The target is an antitoxin SocA-like Panacea domain-containing protein from Cytophagales. Its binding site combines helices, strands and loops, and the binder is a 68-residue helical minibinder.

Target sequence: MYNALTVAQYLVSHSTDSNVEMTSFKVEFITYFAHGWYLAIDGRPLISEKVKAYRHGPVIESVHKLYGKAKSLHSVEIPGIPESIKDSDKEFLDGIMMYYGHLNELEMQALCTDDGTPWFAAYQKSSGSLIIDDPQIKKHYRLLHVSNPEFCDLDDPISLVPVEINKRS

Starting binder: SASSFSRLALRFMIGGSKESYREILEAIIEDYERLAPEFPEEEREYDEDFARLVKRYLREVEEEMAAQ

The predicted pose of the binder on its target:
Amino acid sequence: MYNALTVAQYLVSHSTDSNVEMTSFKVEFITYFAHGWYLAIDGRPLISEKVKAYRHGPVIESVHKLYGKAKSLHSVEIPGIPESIKDSDKEFLDGIMMYYGHLNELEMQALCTDDGTPWFAAYQKSSGSLIIDDPQIKKHYRLLHVSNPEFCDLDDPISLVPVEINKRS
Amino acid sequence: SASSFSRLALRFMIGGSKESYREILEAIIEDYERLAPEFPEEEREYDEDFARLVKRYLREVEEEMAAQ
């Protein structure tokens, strides 16, 4: 389990190598997607922060606060002592970037706010700042995993992520 | 389709016409502006940031339509 800013910084630092035009909203959405798949595959939370249901989608407040006003995401420094990410978790995050990194922000928002998503269920209970519980996020991404049996290759962590949207064009 | 995420993304981002896409973006912006007084104060900055993002997409599609 990592600070969300550690994960977000990893994604920003590796966006150039992945040919991803990273924005503050993209890094926040991709951190959320990574957290959801990590809950489903590893069974434990990736990030320590709570996810909230805002009107436009799931929010990780620390990530938004750090990157939301940055002129350049690559110049942003996270506060405190840097955490090291395990090599297996770096491979996982690289796979998440491969599957989601080329979506635009509206596409990412659509994926996490559609009917049946954890955000949609949480937002129906309240008109704002409601926490999207990790058990609900885990349940959703486990259901997606089971519903897509071609992703059940456990020998390759990247094969446990949904089929890339860019393969469908 | 092998991926539900692909279908969801395509549903929102399939360009039928650029005019239909523009209308969707305008409706999203109008909803945010109409409902802005009802947003919790602690969320307002983030909601305003997202509305600015949608306005950027609107300008891009309008520029593409004007270039045709």

At the start, the binder's helix 3 runs along target residues F25, Y54, H56, H64 and E105, with helix 2 near target R55 and helix 1 near target L106 and E107. All structures, and all verdicts on whether binding rises, falls or holds, are computed rather than measured. Each mutant is built on the best design so far and compared with it.

## Mutant 1: F5Y+F50M

The F5Y+F50M variant is predicted to bind worse. Binder position 5 has no steady target contact with either side chain. In helix 3, F50 packs against target F25, H56 and Q109, whereas methionine loses Q109, and the pose shifts. A flexible chain may fill this spot less well than a ring, though the pairing leaves the cause open.

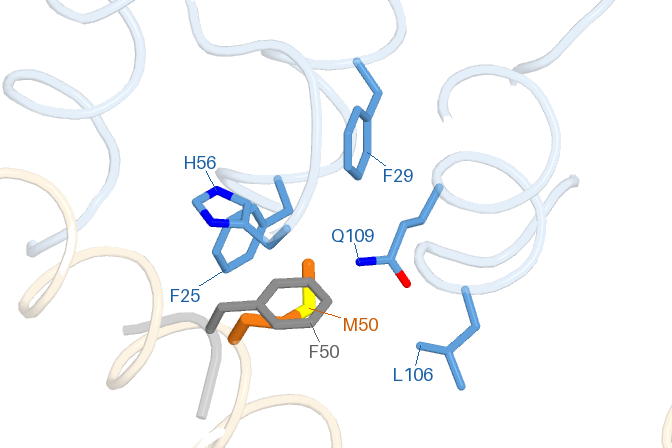
F50M near target F25, H56 and Q109, with the old side chain gray, the new one orange and target residues blue. Each close-up shows one of several predicted models, with close polar atoms joined by dashes; the discussion ignores those that don't recur across predictions.

## Mutant 2: D49E

The predicted effect of D49E is weaker binding. In helix 3, D49 lies against target F25 and H64, but glutamate keeps only F25. Binder Y57 also loses its hydrogen bond to the backbone of target E105. The charge is unchanged, so the extra length is probably the difficulty.

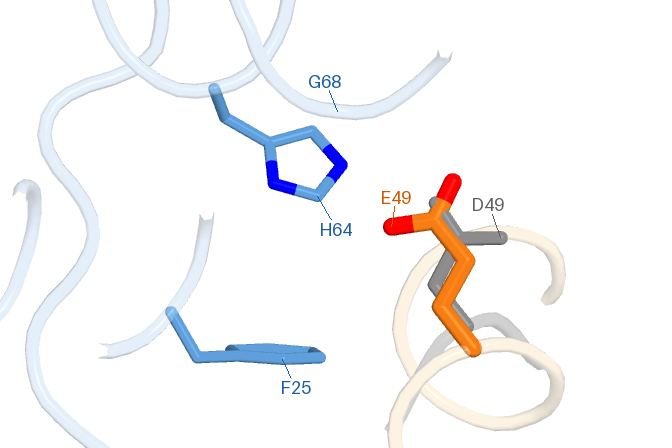
D49E beside target F25 and H64.

## Mutant 3: Y57F

Swap in Y57F and the design is predicted to be a stronger binder. The helix 3 tyrosine packs on target N104 and L106 and hydrogen-bonds to E105. Phenylalanine gives up the hydrogen bonding and packs against all three, suggesting that the ring matters more here than the hydroxyl. Y57F is carried forward.

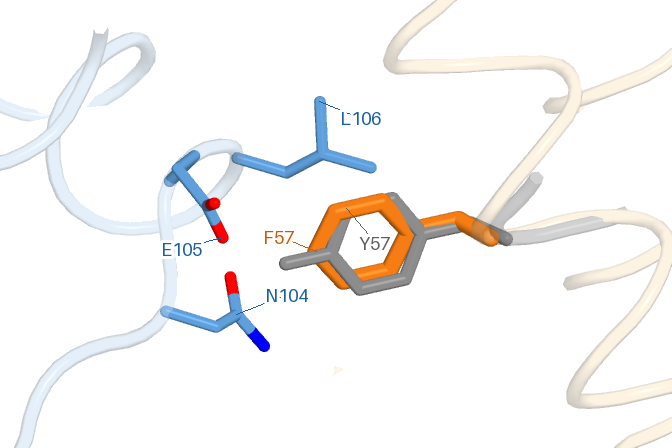
Y57F beside target N104, E105 and L106.

## Mutant 4: E45M

Following E45M, the binder is expected to bind about as strongly as before. E45, in helix 3, now only grazes target K69, and methionine rests against target K65 instead. The acidic group appears dispensable, but the substitution is not kept.

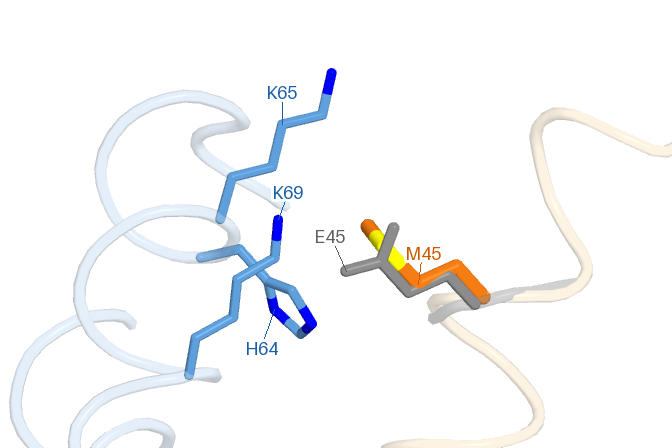
E45M near target H64, K65 and K69.

## Mutant 5: E45D+F50Y

With E45D+F50Y applied, binding is predicted to be maintained. D45 just brushes target H64 and K69. Y50 keeps the ring's packing on target F25, H56 and Q109, loses a contact with L106 and takes over from binder S6 in hydrogen-bonding to Q109. An aromatic replacement seems tolerated, though neither substitution is kept.

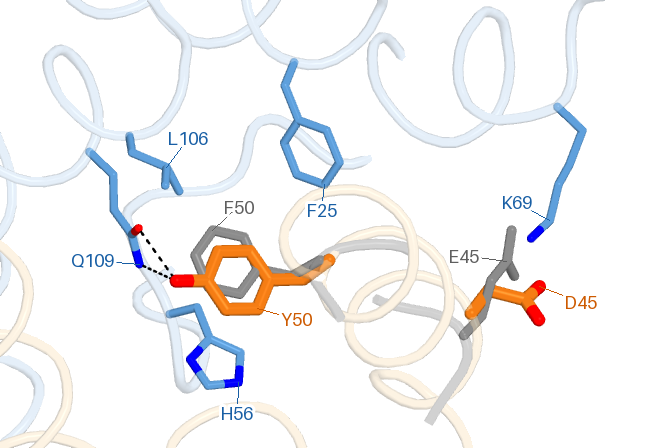
F50Y and E45D with target F25, H56, K69, L106 and Q109.

## Mutant 6: M13Y+F39Y

Modeling suggests that M13Y+F39Y gains affinity for the target. In helix 1, M13 packs on target E107, while Y13 has no steady target contact. Binder loop residue 39 lies against target R55 as either ring, a common partnership for arginine. These contacts do not explain the gain, and neither substitution can be credited alone. Both join Y57F in the best design so far.

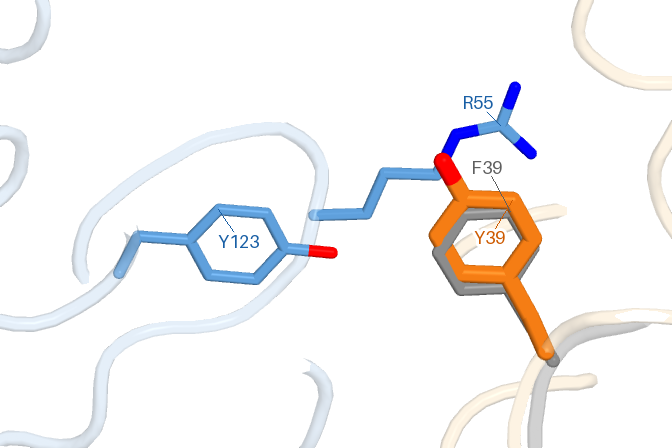
F39Y near target R55 and Y123.

## Mutant 7: F12Y

For F12Y, the modeled interface binds no differently. This helix 1 position makes no steady target contact before or after, so the added hydroxyl probably has nothing to engage. It is not kept.

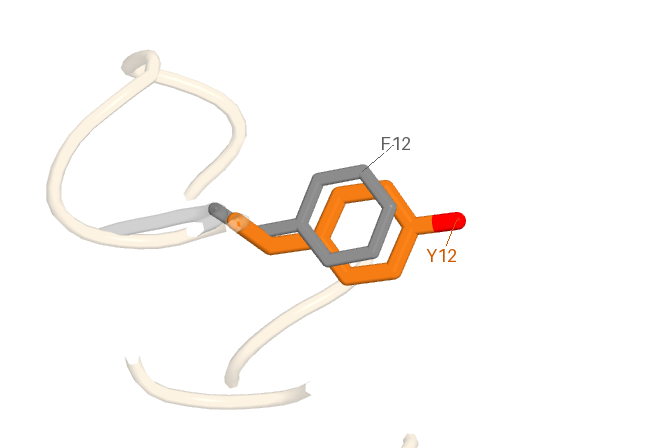
F12Y, with no target residue close enough to draw.

## Mutant 8: L53R

The computed effect of L53R is much weaker binding. In helix 3, L53 packs against target F25 and E105. The arginine mutant yields no reliable pose, so its contacts are unknown. A long, charged side chain plausibly cannot replace leucine against the phenylalanine ring, even with a glutamate nearby.

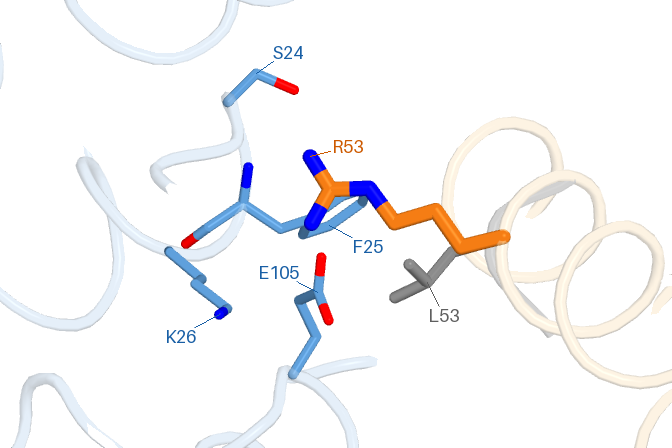
L53R laid onto the earlier design's pose, near target F25, K26 and E105.

## Mutant 9: F5Y+F50M

Swap F5Y+F50M into the current background and the predicted result is a weaker binder. Y5 still makes no steady contact, and M50 again loses target Q109. Binder Y32 trades its hydrogen bond to the backbone of target H56 for one to Q109, and binder D47 leaves target R55. The rearrangement apparently does not make up for what is lost.

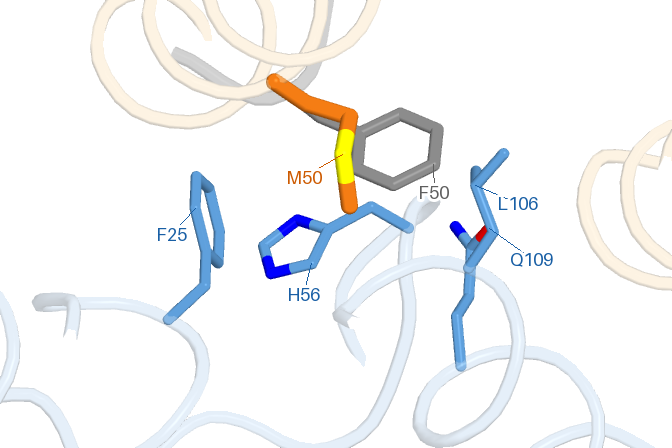
F50M among target F25, H56, L106 and Q109.

## Mutant 10: I14K+F50M

Following I14K+F50M, the binder is predicted to bind more weakly. In helix 1, I14 has no steady contact, whereas lysine forms a salt bridge with target E107. M50 loses target Q109, however, and the binder's Y32 and D47 lose their respective links to the target's H56 backbone and R55. These losses echo mutant 9, casting suspicion on the shared F50M.

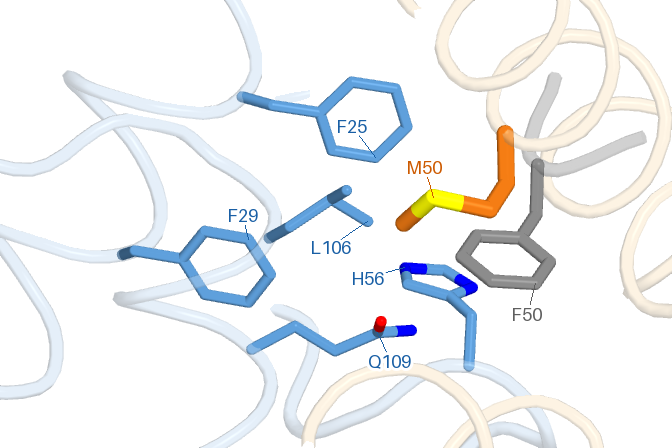
F50M near target F25, F29, H56 and Q109.

## Mutant 11: Y21E+D31M

With Y21E+D31M applied, binding is expected to be reduced. Both positions are in helix 2. Y21 only skims target L106, and glutamate has no steady contact. D31 holds target R55 through a salt bridge and a backbone hydrogen bond, while uncharged methionine hardly reaches it. The pose shifts, and helix 1 loses contacts with target Q109, T113 and D114. Losing the polar link to R55 may contribute, but Y21E could too.

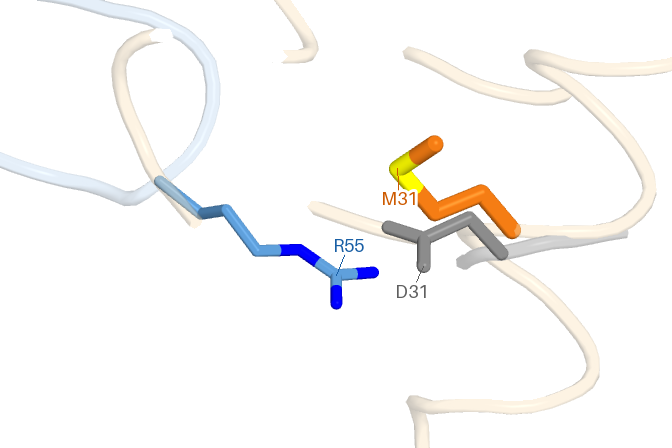
D31M beside target R55.

## Mutant 12: K18P+F50M

Modeling suggests that K18P+F50M loses a great deal of affinity. Position 18, in helix 2, has no steady target contact either way, and M50 again lacks target Q109. The pose shifts, and helix 1 lets go of target Q109, T113 and D114. The drop exceeds that of the other F50M mutants, perhaps because proline, which has no backbone NH, disturbs the helix.

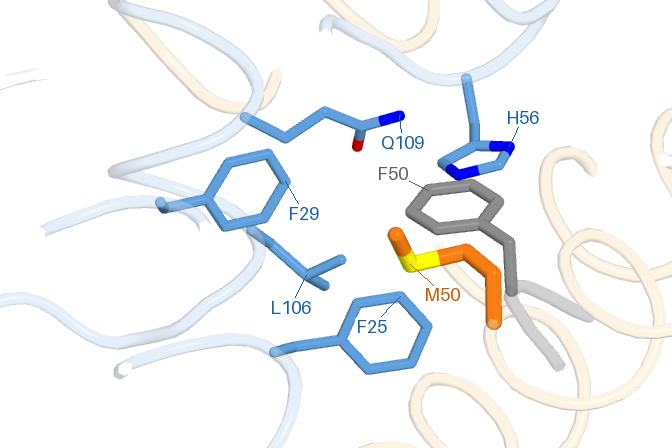
F50M with target F25, H56, L106 and Q109.

## Mutant 13: S3Q+D31S

The S3Q+D31S variant is predicted to bind no differently. In helix 1, S3 rests on target T113 and W119, whereas glutamine makes no steady contact. S31 gives up the salt bridge but still hydrogen-bonds to target R55. Read alongside mutant 11, this suggests that a small polar side chain can suffice at 31. The pair is not kept.

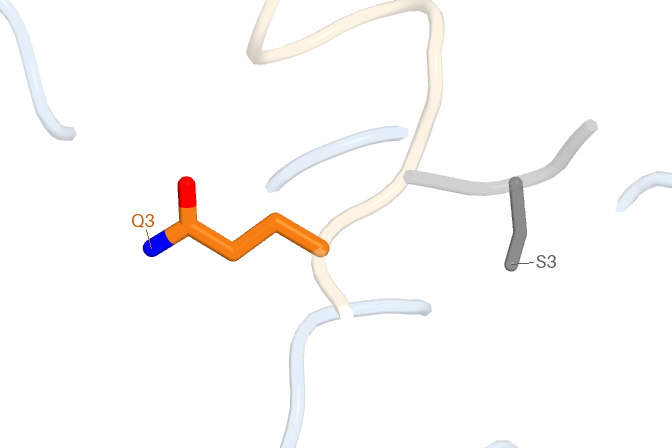
S3Q, with the old binder laid onto the new pose and no target residue close enough to draw.

## Mutant 14: F50E

The predicted effect of F50E is far weaker binding. Glutamate stays against target H56 and hydrogen-bonds to Q109, but loses F25. Binder D31 and Y32 also lose contacts with target R55 and H56. This substitution isolates position 50, and suggests that a hydrogen bond cannot repay putting a charge where the ring packed.

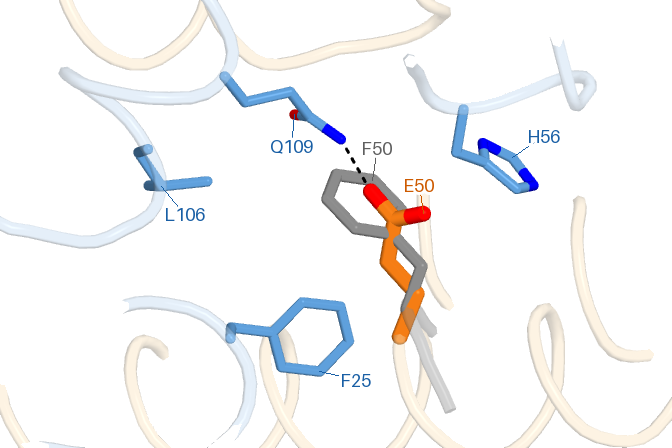
F50E among target F25, H56, L106 and Q109.

## Mutant 15: S3I

Swap in S3I and the binder is expected to bind much like the best design so far. Isoleucine drops the serine's contacts with target T113 and W119, while binder I14 picks up target I165. The added hydrophobic bulk brings no evident benefit and is not kept.

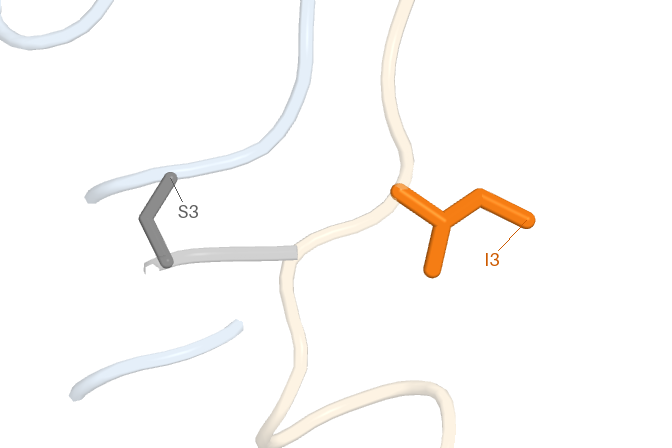
S3I, showing the old binder laid onto the new pose, with no target residue near enough to draw.

## Mutant 16: S3P

Following S3P, predicted binding is about as strong as before. Proline also loses target T113 and W119, so those contacts seem to matter little. It is probably tolerated because it sits at the very start of helix 1. S3 is retained.

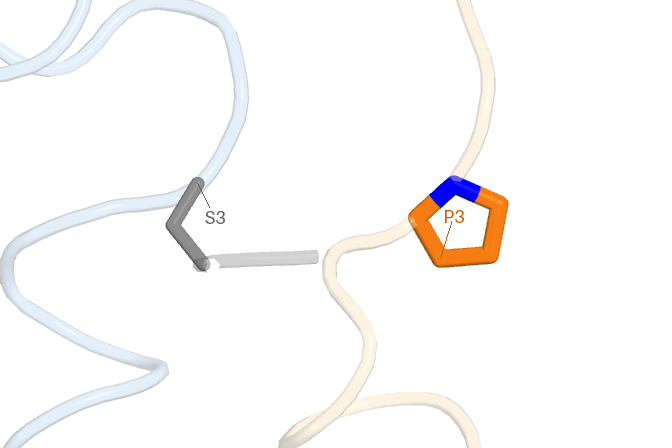
S3P, with the old binder laid onto the new pose and no target residue within drawing range.

## Mutant 17: L10A+E42M

With L10A+E42M applied, predicted binding is much reduced. In helix 1, L10 packs on target L106 and E107, and alanine reaches only E107. In helix 3, E42 has no steady contact and methionine merely grazes target Y54. Binder Y32 and D47 also lose their respective links to target H56 and R55. The missing leucine-to-leucine packing is a plausible cause, though L10A is not tested alone.

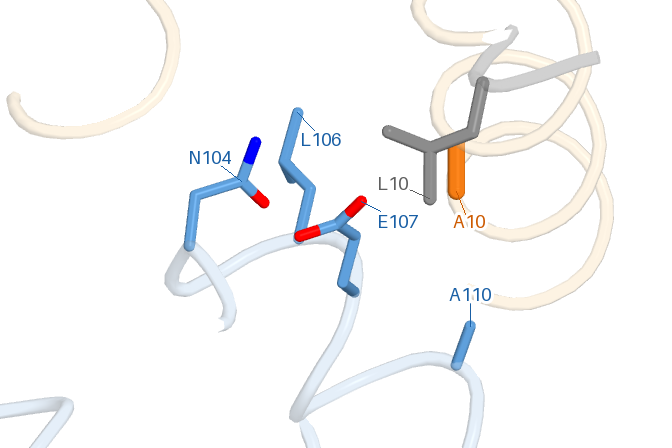
L10A near target N104, L106, E107 and A110.

## The resulting design

The best design overall is mutant 6, which carries M13Y+F39Y+Y57F. It is predicted to bind better than the start, with a confidently modeled interface.

Final binder: SASSFSRLALRFYIGGSKESYREILEAIIEDYERLAPEYPEEEREYDEDFARLVKRFLREVEEEMAAQ

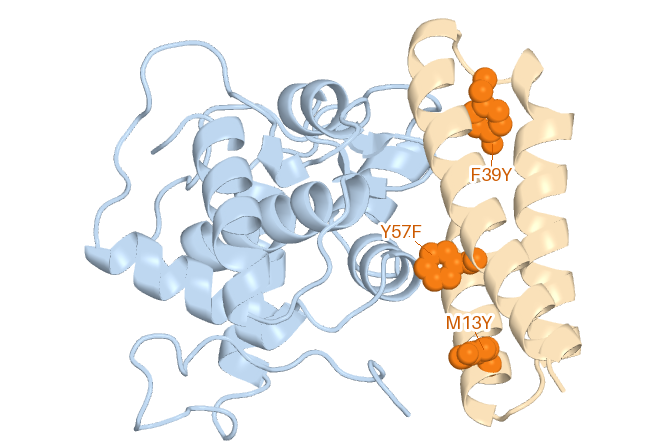
The final complex, with the target pale blue, the binder pale orange and side chains that differ from the start as orange spheres.

## What this target wants

The predictions favor a largely nonpolar face on binder helix 3: an aromatic ring at 50 against target F25, H56 and Q109, leucine at 53 against target F25 and E105, and phenylalanine over tyrosine at 57 against target N104 to L106. Beside that face, they prefer aspartate to glutamate at 49, near target H64.

With less certainty, they favor leucine at binder position 10 against target L106, a small polar or acidic residue at 31 for target R55, and tyrosines at 13 and 39 as a pair. Binder positions 3, 12 and 45 tolerate the replacements tried.

The predictions argue most clearly against glutamate at binder position 50 and arginine at 53. Methionine at 50 and proline at 18 are also suspect, though each is seen only in combination.